Student: The starting design is an 83-residue minibinder against an N-acetylglutamate synthase-like GNAT family acetyltransferase from Actinomycetes.

Target: MDDEGDTAAVNEIILRAAEPGEADALTALTRRSKAYWGYPQAMLDRWAEMLTISSATIRDGRVVVAERDGVLAGYYHISGEPPHGELADLFLEPEVIGTGLGRKLWEHAVESACSAGFHTLTLESDPHAEAFYLRMGAERVGEREVAPGRWLPILRATVNMPAS

Starting binder: MSKERIASEVFDRFEEGEISLEEITDEMFEGLSLEELEKNLEYISWMKIAYEYFGEVDPEMREFFEKAEEILKRLVEEKKKEQ

Predicted starting complex, target first:
Amino acid sequence: MDDEGDTAAVNEIILRAAEPGEADALTALTRRSKAYWGYPQAMLDRWAEMLTISSATIRDGRVVVAERDGVLAGYYHISGEPPHGELADLFLEPEVIGTGLGRKLWEHAVESACSAGFHTLTLESDPHAEAFYLRMGAERVGEREVAPGRWLPILRATVNMPAS
Amino acid sequence: MSKERIASEVFDRFEEGEISLEEITDEMFEGLSLEELEKNLEYISWMKIAYEYFGEVDPEMREFFEKAEEILKRLVEEKKKEQ
């Protein structure tokens, strides 16, 4: 009896393929997620093309969204073809930060990539996120200069460990 | 052993349950240069943000980051005054 209100407040998380009509919503989500790290709006505007996901990418790629209570909450995008691909995107709405959804998306991406025949996924990590990816088992394999004096780490996750 | 990575090692040990909040003290960061202290502070600041983004809110881990950050900020300021 005491838990009827709690049941009504239960958040349902659903992971599904993105629909091409969601491109603008996912692009806006990406910008809000990137803003969480404290980047000024002017910088986000300069990055607009980089932060865009197109309907074509959604149609032709491996893009998975997370919904919470019917509302888009996050997504990831795996690009490339087996055996070596890229985790091109992984973003969360600020409202779901701190709920563990980011870890769930990462784990789902790794499992999905494994099932699709990938052996590795590479990613260019926001510096704020590098430590977390390393703890999830990724390893640093390089870096790329994206602006004078600004370097992004390049990480690699092994998603398919062959049996001996 | 890199003095720039002490905070990373302390975080690992705390998360694995090898040390407690009470065991995290100024003495863990003794002998570090200003640059080394700043690198350790940078790690803690970024890991705090990343941990909150990807994971679940964990009061004990939040308390760890707050304590480590407070210690390192104070040691950085003290080292700057000595310069």

How does it sit?

Tutor: The binder's second helix supplies most of the interface. Its Tyr53 lies among the target's Tyr36, Trp37, Leu92 and Ile97, and its Phe54 against Gly102, Ala129, Phe132 and Tyr133. The following binder loop forms backbone hydrogen bonds with the target loop from Gly98 to Gly100. On the binder's first helix, Asp12 and Glu15 form salt bridges with target Arg135. All structures and binding effects here are computed estimates that experiments would have to confirm.

Student: Does mutating binder tryptophan 46 to aspartate make it less sticky?

Tutor: No, it is predicted to be stickier, and this variant becomes the baseline. The tryptophan, on the second helix, rests against target Pro127 and His128, whereas aspartate only grazes His128 and Ala131. A small polar group may suit this spot better, but the contacts alone don't explain the gain.

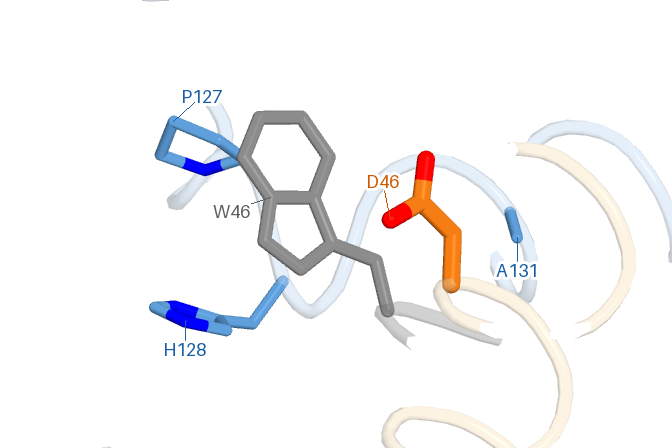
Tryptophan 46 to aspartate, with the old side chain gray, the new one orange, and target Pro127, His128 and Ala131 blue. In every panel, a dashed line is a polar contact in that particular model; a bond that most other predictions lack is treated as absent in the text.

Student: Do glutamate 15 to lysine and phenylalanine 54 to tyrosine, together, weaken or strengthen the grip?

Tutor: They greatly weaken the predicted grip, leaving no reliable pose. Lysine puts a positive charge where glutamate pairs with target Arg135, and tyrosine brings a hydroxyl into the largely nonpolar site by target Phe132 and Tyr133. Either could be responsible, and neither is kept.

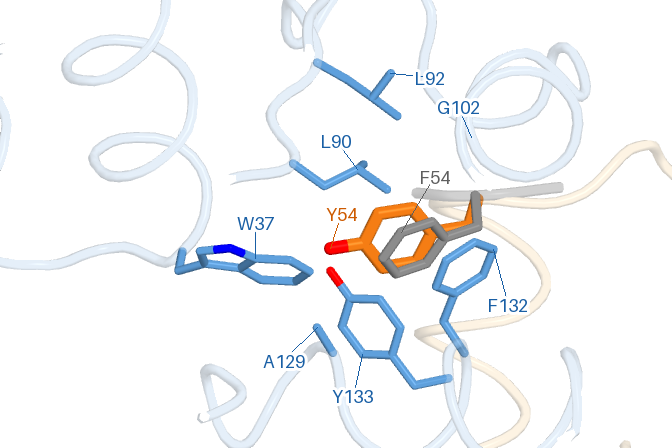
Phenylalanine 54 to tyrosine, with target residues including Trp37, Leu92, Phe132 and Tyr133.

Student: How would you rate aspartate 12 to alanine?

Tutor: Most likely harmful, by the prediction, so the baseline stands. The salt bridge from the first helix to target Arg135 gives way to a glancing contact. Alanine is short and uncharged, so losing that pairing is a plausible cause.

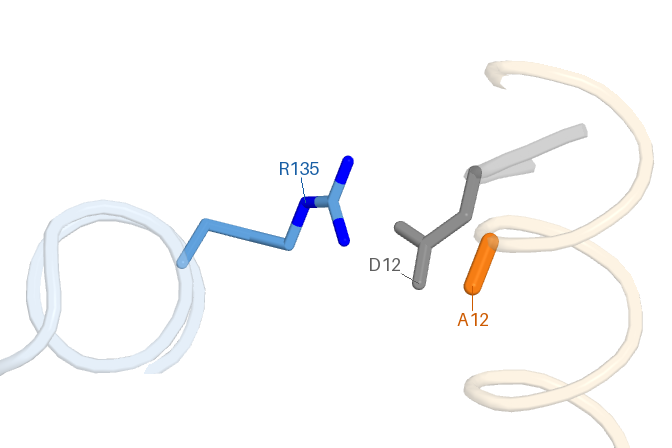
Aspartate 12 to alanine beside target Arg135.

Student: With aspartate 12 to asparagine, is the binder less sticky?

Tutor: Yes, it is computed to be far less sticky, and it cannot be placed with confidence. Asparagine has nearly aspartate's shape but lacks the charge that attracts target Arg135, suggesting that shape alone is insufficient. Why it fares worse than alanine is unclear.

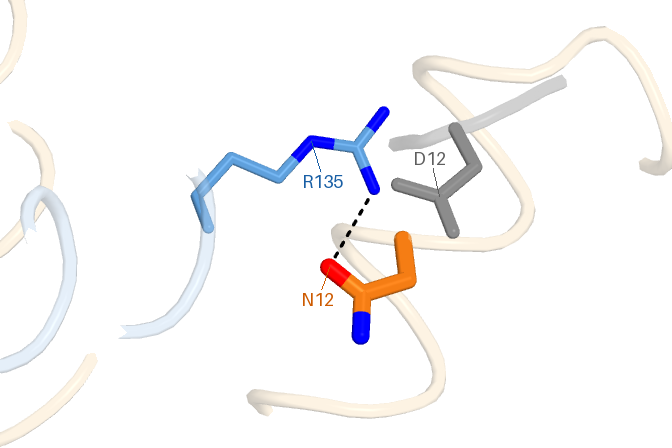
Aspartate 12 to asparagine, shown with target Arg135.

Student: What does phenylalanine 54 to isoleucine do to the grip?

Tutor: It weakens the modelled grip, so phenylalanine stays. The variant has no dependable pose to inspect. Isoleucine is still hydrophobic, but its shorter, branched side chain probably cannot replace a flat ring against target Ala129, Phe132 and Tyr133.

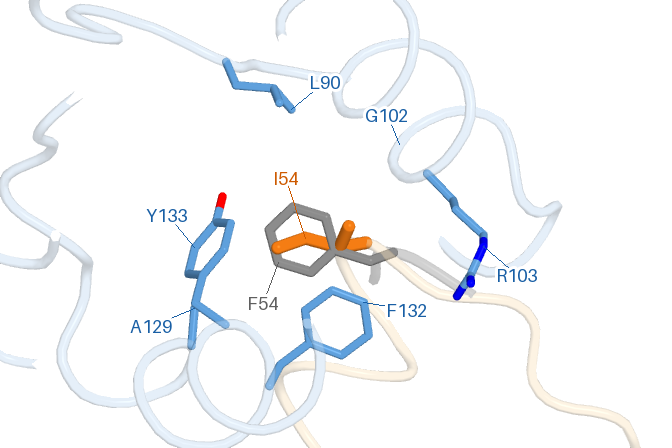
Phenylalanine 54 to isoleucine among target Gly102, Ala129, Phe132 and Tyr133.

Student: How does aspartate 12 to glutamate rate?

Tutor: It is expected to harm binding, and aspartate is retained. Glutamate preserves the negative charge, yet the binder's placement becomes uncertain. Taken with alanine and asparagine, this suggests that pairing with target Arg135 from here depends on both charge and reach.

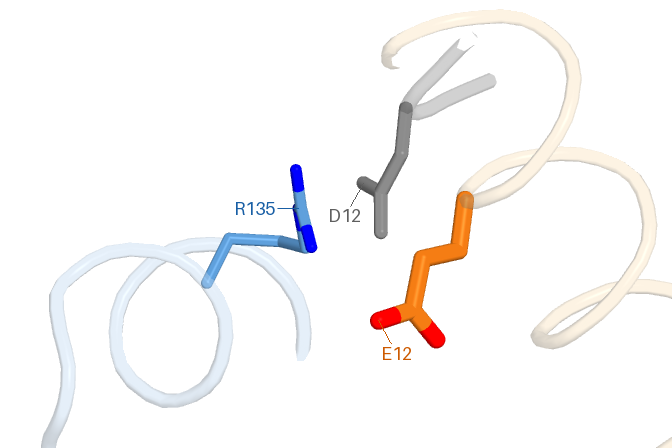
Aspartate 12 to glutamate next to target Arg135.

Student: Is the binder any less sticky with isoleucine 49 to glutamate?

Tutor: Yes, much less in the prediction, so the mutation is dropped. Isoleucine, on the second helix, sits against target Trp37 and His128, while the variant finds no convincing fit. Pressing a carboxylate against those rings probably costs it the water around it with little in return.

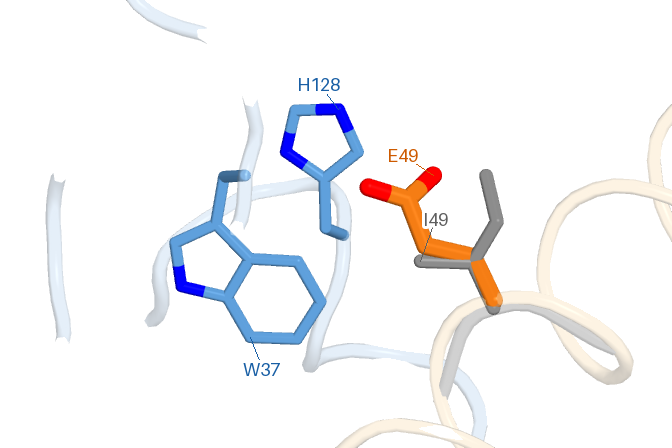
Isoleucine 49 to glutamate, overlaid on the earlier pose with target Trp37 and His128.

Student: Does valine 57 to tyrosine loosen or tighten the grip?

Tutor: It tightens the predicted grip and gives a new baseline. This loop position keeps its backbone hydrogen bond to target Gly98 but loses valine's packing there. Elsewhere, binder Tyr43 meets target Ala131, and binder Asp46 settles against target His128. Binder Ile49 leaves that histidine and gains a backbone hydrogen bond to target Tyr36. The benefit may come from this wider adjustment.

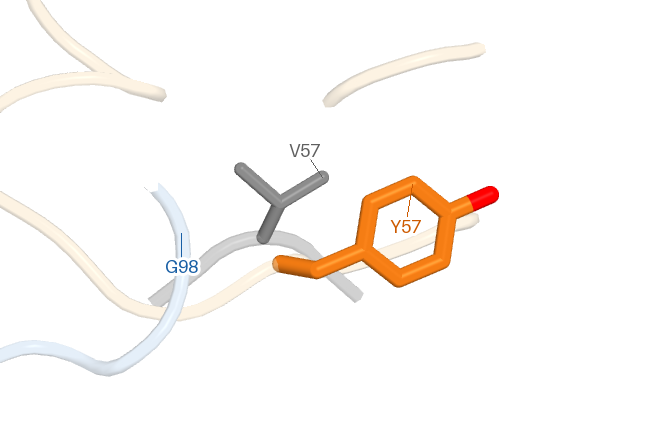
Valine 57 to tyrosine beside target Gly98.

Student: How would you rate tyrosine 51 to tryptophan combined with glycine 55 to alanine?

Tutor: Most likely beneficial, as modelled, and both are carried forward. On the second helix, tyrosine only brushes target Phe132, whereas the larger tryptophan lies against it. In the loop, glycine's backbone hydrogen bond to target Gly100 gives way to alanine's light contact with Gly98 through Gly100. Binder Ala50 also loses its packing with target Phe132, and binder Phe54 with target Ala129. The new aromatic contact may outweigh these losses, but neither mutation can be credited separately.

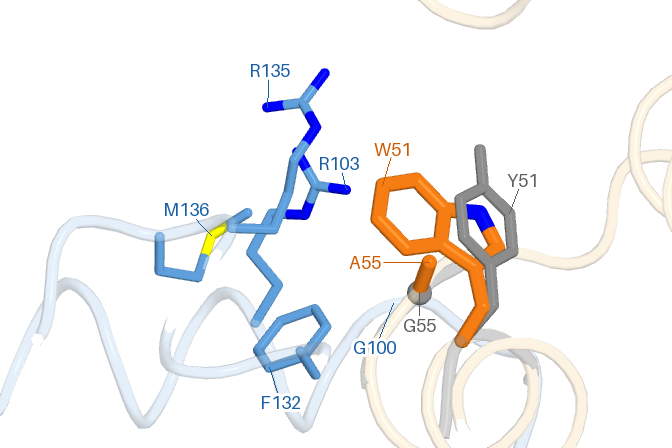
Tyrosine 51 to tryptophan and glycine 55 to alanine, with target Gly100, Arg103, Phe132, Arg135 and Met136.

Student: Does glutamate 52 to histidine make the binder less sticky?

Tutor: No, it is computed to be stickier, and histidine joins the baseline. This position near the end of the second helix keeps its backbone hydrogen bond to target Gly98, and the ring adds packing against Tyr36 and Ile97. That aromatic and aliphatic surface probably suits histidine better than a carboxylate.

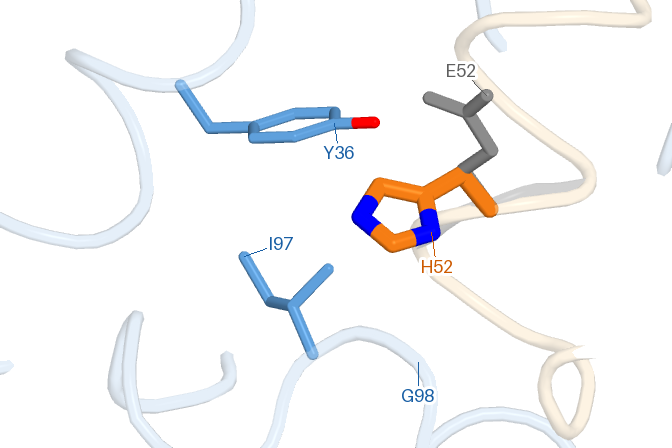
Glutamate 52 to histidine near target Tyr36, Ile97 and Gly98.

Student: Is the grip weaker or stronger with tyrosine 53 to leucine?

Tutor: Far weaker in the prediction, with no trustworthy pose, so tyrosine stays. Its ring nestles among target Tyr36, Trp37, Leu92 and Ile97, and it hydrogen bonds to Ser33 and the Leu92 backbone. Leucine has neither ring nor hydroxyl, so it probably sacrifices both the fit and the polar anchoring.

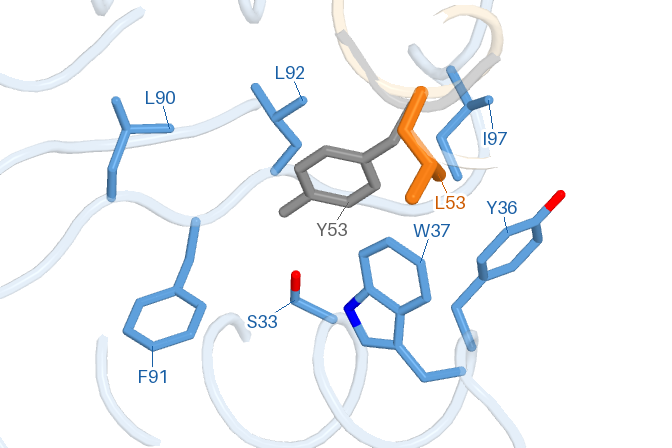
Tyrosine 53 to leucine among target Ser33, Tyr36, Trp37, Leu92 and Ile97.

Student: What is your rating of tryptophan 51 to arginine?

Tutor: Very harmful to predicted binding, and it is not kept. Tryptophan offers target Phe132 a broad aromatic face, while the arginine variant cannot be positioned reliably. Arginine can stack on rings, but a flexible positive side chain may be unwelcome near target Arg103 and Arg135.

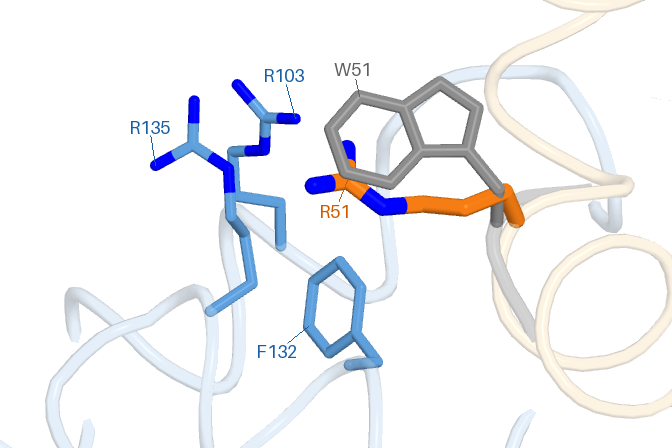
Tryptophan 51 to arginine, overlaid on the earlier pose with target Arg103, Phe132 and Arg135.

Student: With glutamate 56 to arginine, does stickiness fall?

Tutor: Yes, modelled stickiness falls sharply, so the baseline is unchanged. This loop glutamate leans on target Thr99, and the variant's placement is uncertain. Reversing the charge near target Arg103 could cause repulsion, though glutamate shows no salt bridge there, so that explanation is tentative.

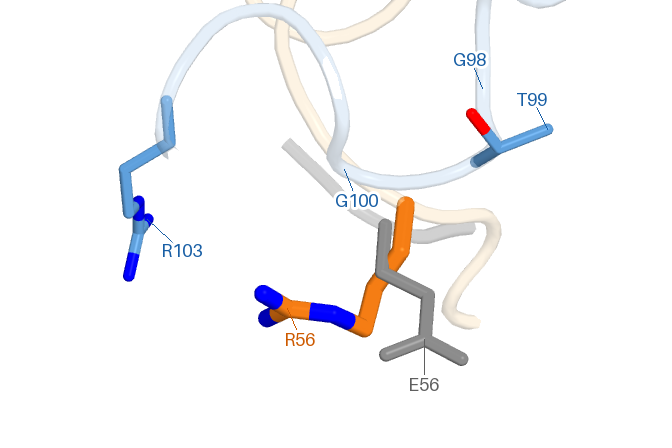
Glutamate 56 to arginine, overlaid on the earlier pose with target Gly98, Thr99, Gly100 and Arg103.

Student: Does phenylalanine 54 to aspartate weaken or strengthen the hold?

Tutor: It is predicted to weaken it severely, and is set aside. In this baseline the ring contacts target Trp37, Gly102, Phe132 and Tyr133; with aspartate, no credible arrangement emerges. A small charged group would probably leave that space underfilled while being costly to bury.

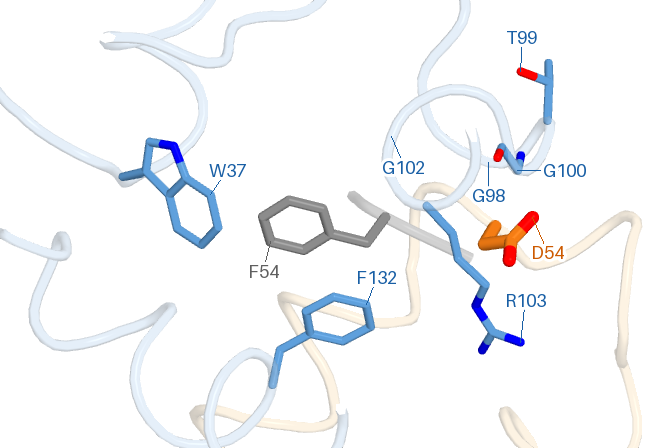
Phenylalanine 54 to aspartate, overlaid on the earlier pose with target Trp37, Gly102, Arg103 and Phe132.

Student: How does alanine 55 to leucine rate?

Tutor: It is expected to be very harmful, so alanine remains. Alanine only skims target Gly98, Thr99, Gly100 and Arg103, and leucine leaves the pose unresolved. Since glycine and alanine are both accommodated, there may be room for only a small residue where the loops meet.

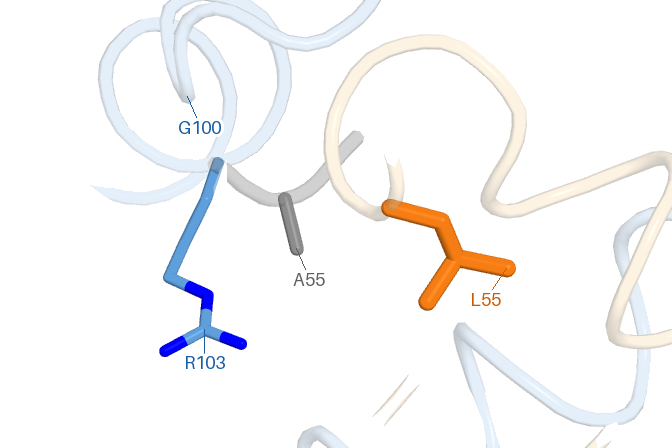
Alanine 55 to leucine, overlaid on the earlier pose with target Gly100 and Arg103.

Student: On the present baseline, does phenylalanine 54 to isoleucine reduce stickiness?

Tutor: Yes, and this time the computed drop is large. Again there is no reliable pose, and phenylalanine is retained. The mutations adopted in between apparently cannot compensate for removing its ring from among target Trp37, Phe132 and Tyr133.

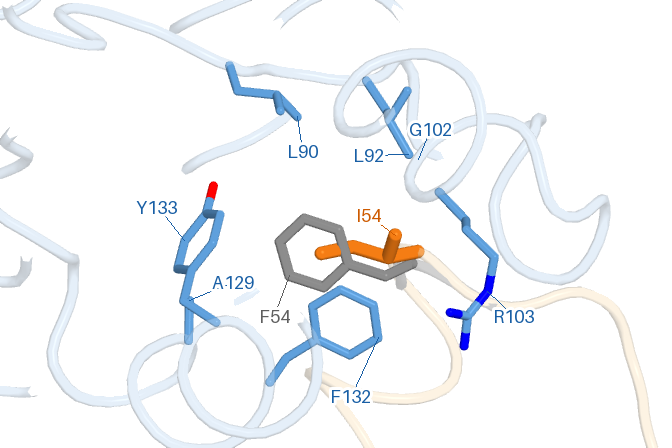
Phenylalanine 54 to isoleucine, with target residues including Leu90, Leu92, Phe132 and Tyr133.

Student: Which way does tyrosine 57 to aspartate move the grip?

Tutor: It strengthens the predicted grip, and this becomes the baseline. Aspartate keeps the backbone hydrogen bond to target Gly98 and restores packing there. Binder Phe54 gains a backbone hydrogen bond with target Gly102 and contact with Ala129, while binder Ala50 loses its packing against target Trp37. Since tyrosine and aspartate each improve on their predecessor, this position may act through how the loop settles.

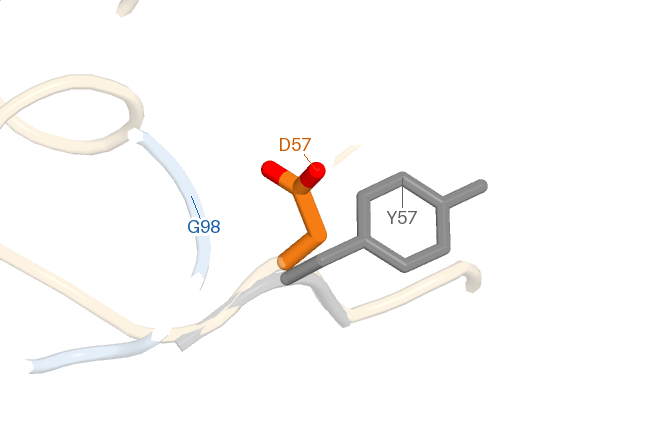
Tyrosine 57 to aspartate beside target Gly98.

Student: How would you rate methionine 47 to aspartate?

Tutor: Most likely harmful, according to the prediction, so methionine stays. From the second helix it stretches across target Ala131, Phe132 and Arg135, while aspartate scarcely reaches Ala131. Binder Ile49 gains packing with target His128, and binder Ala50 with target Ala131 and Phe132. However, the binder loses Glu16's salt bridge to Arg135, Tyr43's contact with Ala131 and Ile49's backbone hydrogen bond to Tyr36. A long nonpolar side chain seems to seat the helix better.

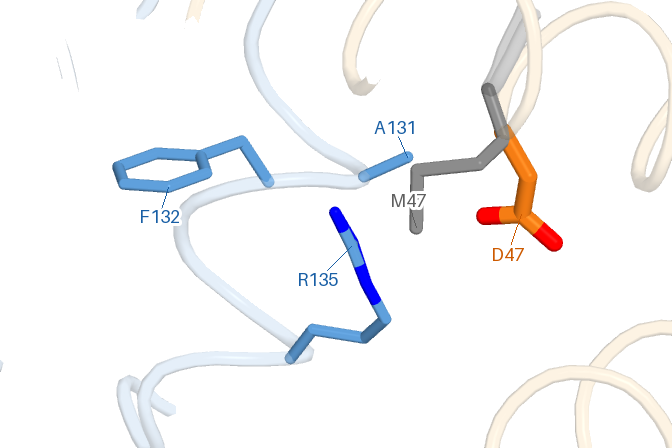
Methionine 47 to aspartate near target Ala131, Phe132 and Arg135.

Student: Which design comes out best overall?

Tutor: The one carrying Asp46, Trp51, His52, Ala55 and Asp57. It is predicted to bind far better than the start, with a confidently modelled interface.

Final binder: MSKERIASEVFDRFEEGEISLEEITDEMFEGLSLEELEKNLEYISDMKIAWHYFAEDDPEMREFFEKAEEILKRLVEEKKKEQ

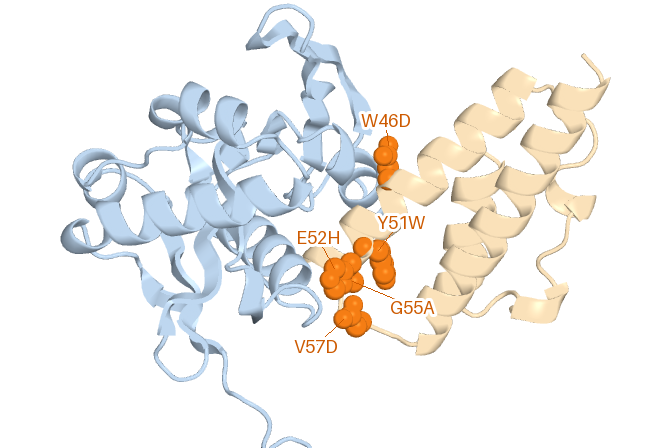
The whole final complex, with the target pale blue, the binder pale orange and side chains that differ from the start as orange spheres.

Student: So what does this target want from a binder?

Tutor: The predictions favor an aromatic core on the binder's second helix. Tyr53 combines ring packing with hydrogen bonds to target Ser33 and Leu92, and Phe54 fills the site by target Phe132 and Tyr133. Around them, the binder does well with nonpolar Met47 and Ile49, with histidine at 52, and with tryptophan at 51, whose benefit appears only in a variant that also brings Ala55.

They also favor a binder loop that bonds backbone to backbone with target Gly98 and Gly100, with a small residue at 55, glutamate at 56 and aspartate at the more tolerant 57. On the first helix, acidic Asp12, Glu15 and Glu16 pair with target Arg135, and aspartate is preferred at 12 even over glutamate. Position 46 does better with aspartate than with bulky tryptophan.

On the same evidence, avoid aliphatic replacements for the binder's rings at 53 and 54, acids at 47, 49 or 54, arginine at 51 or 56, bulk at 55, and removing the charge at 12.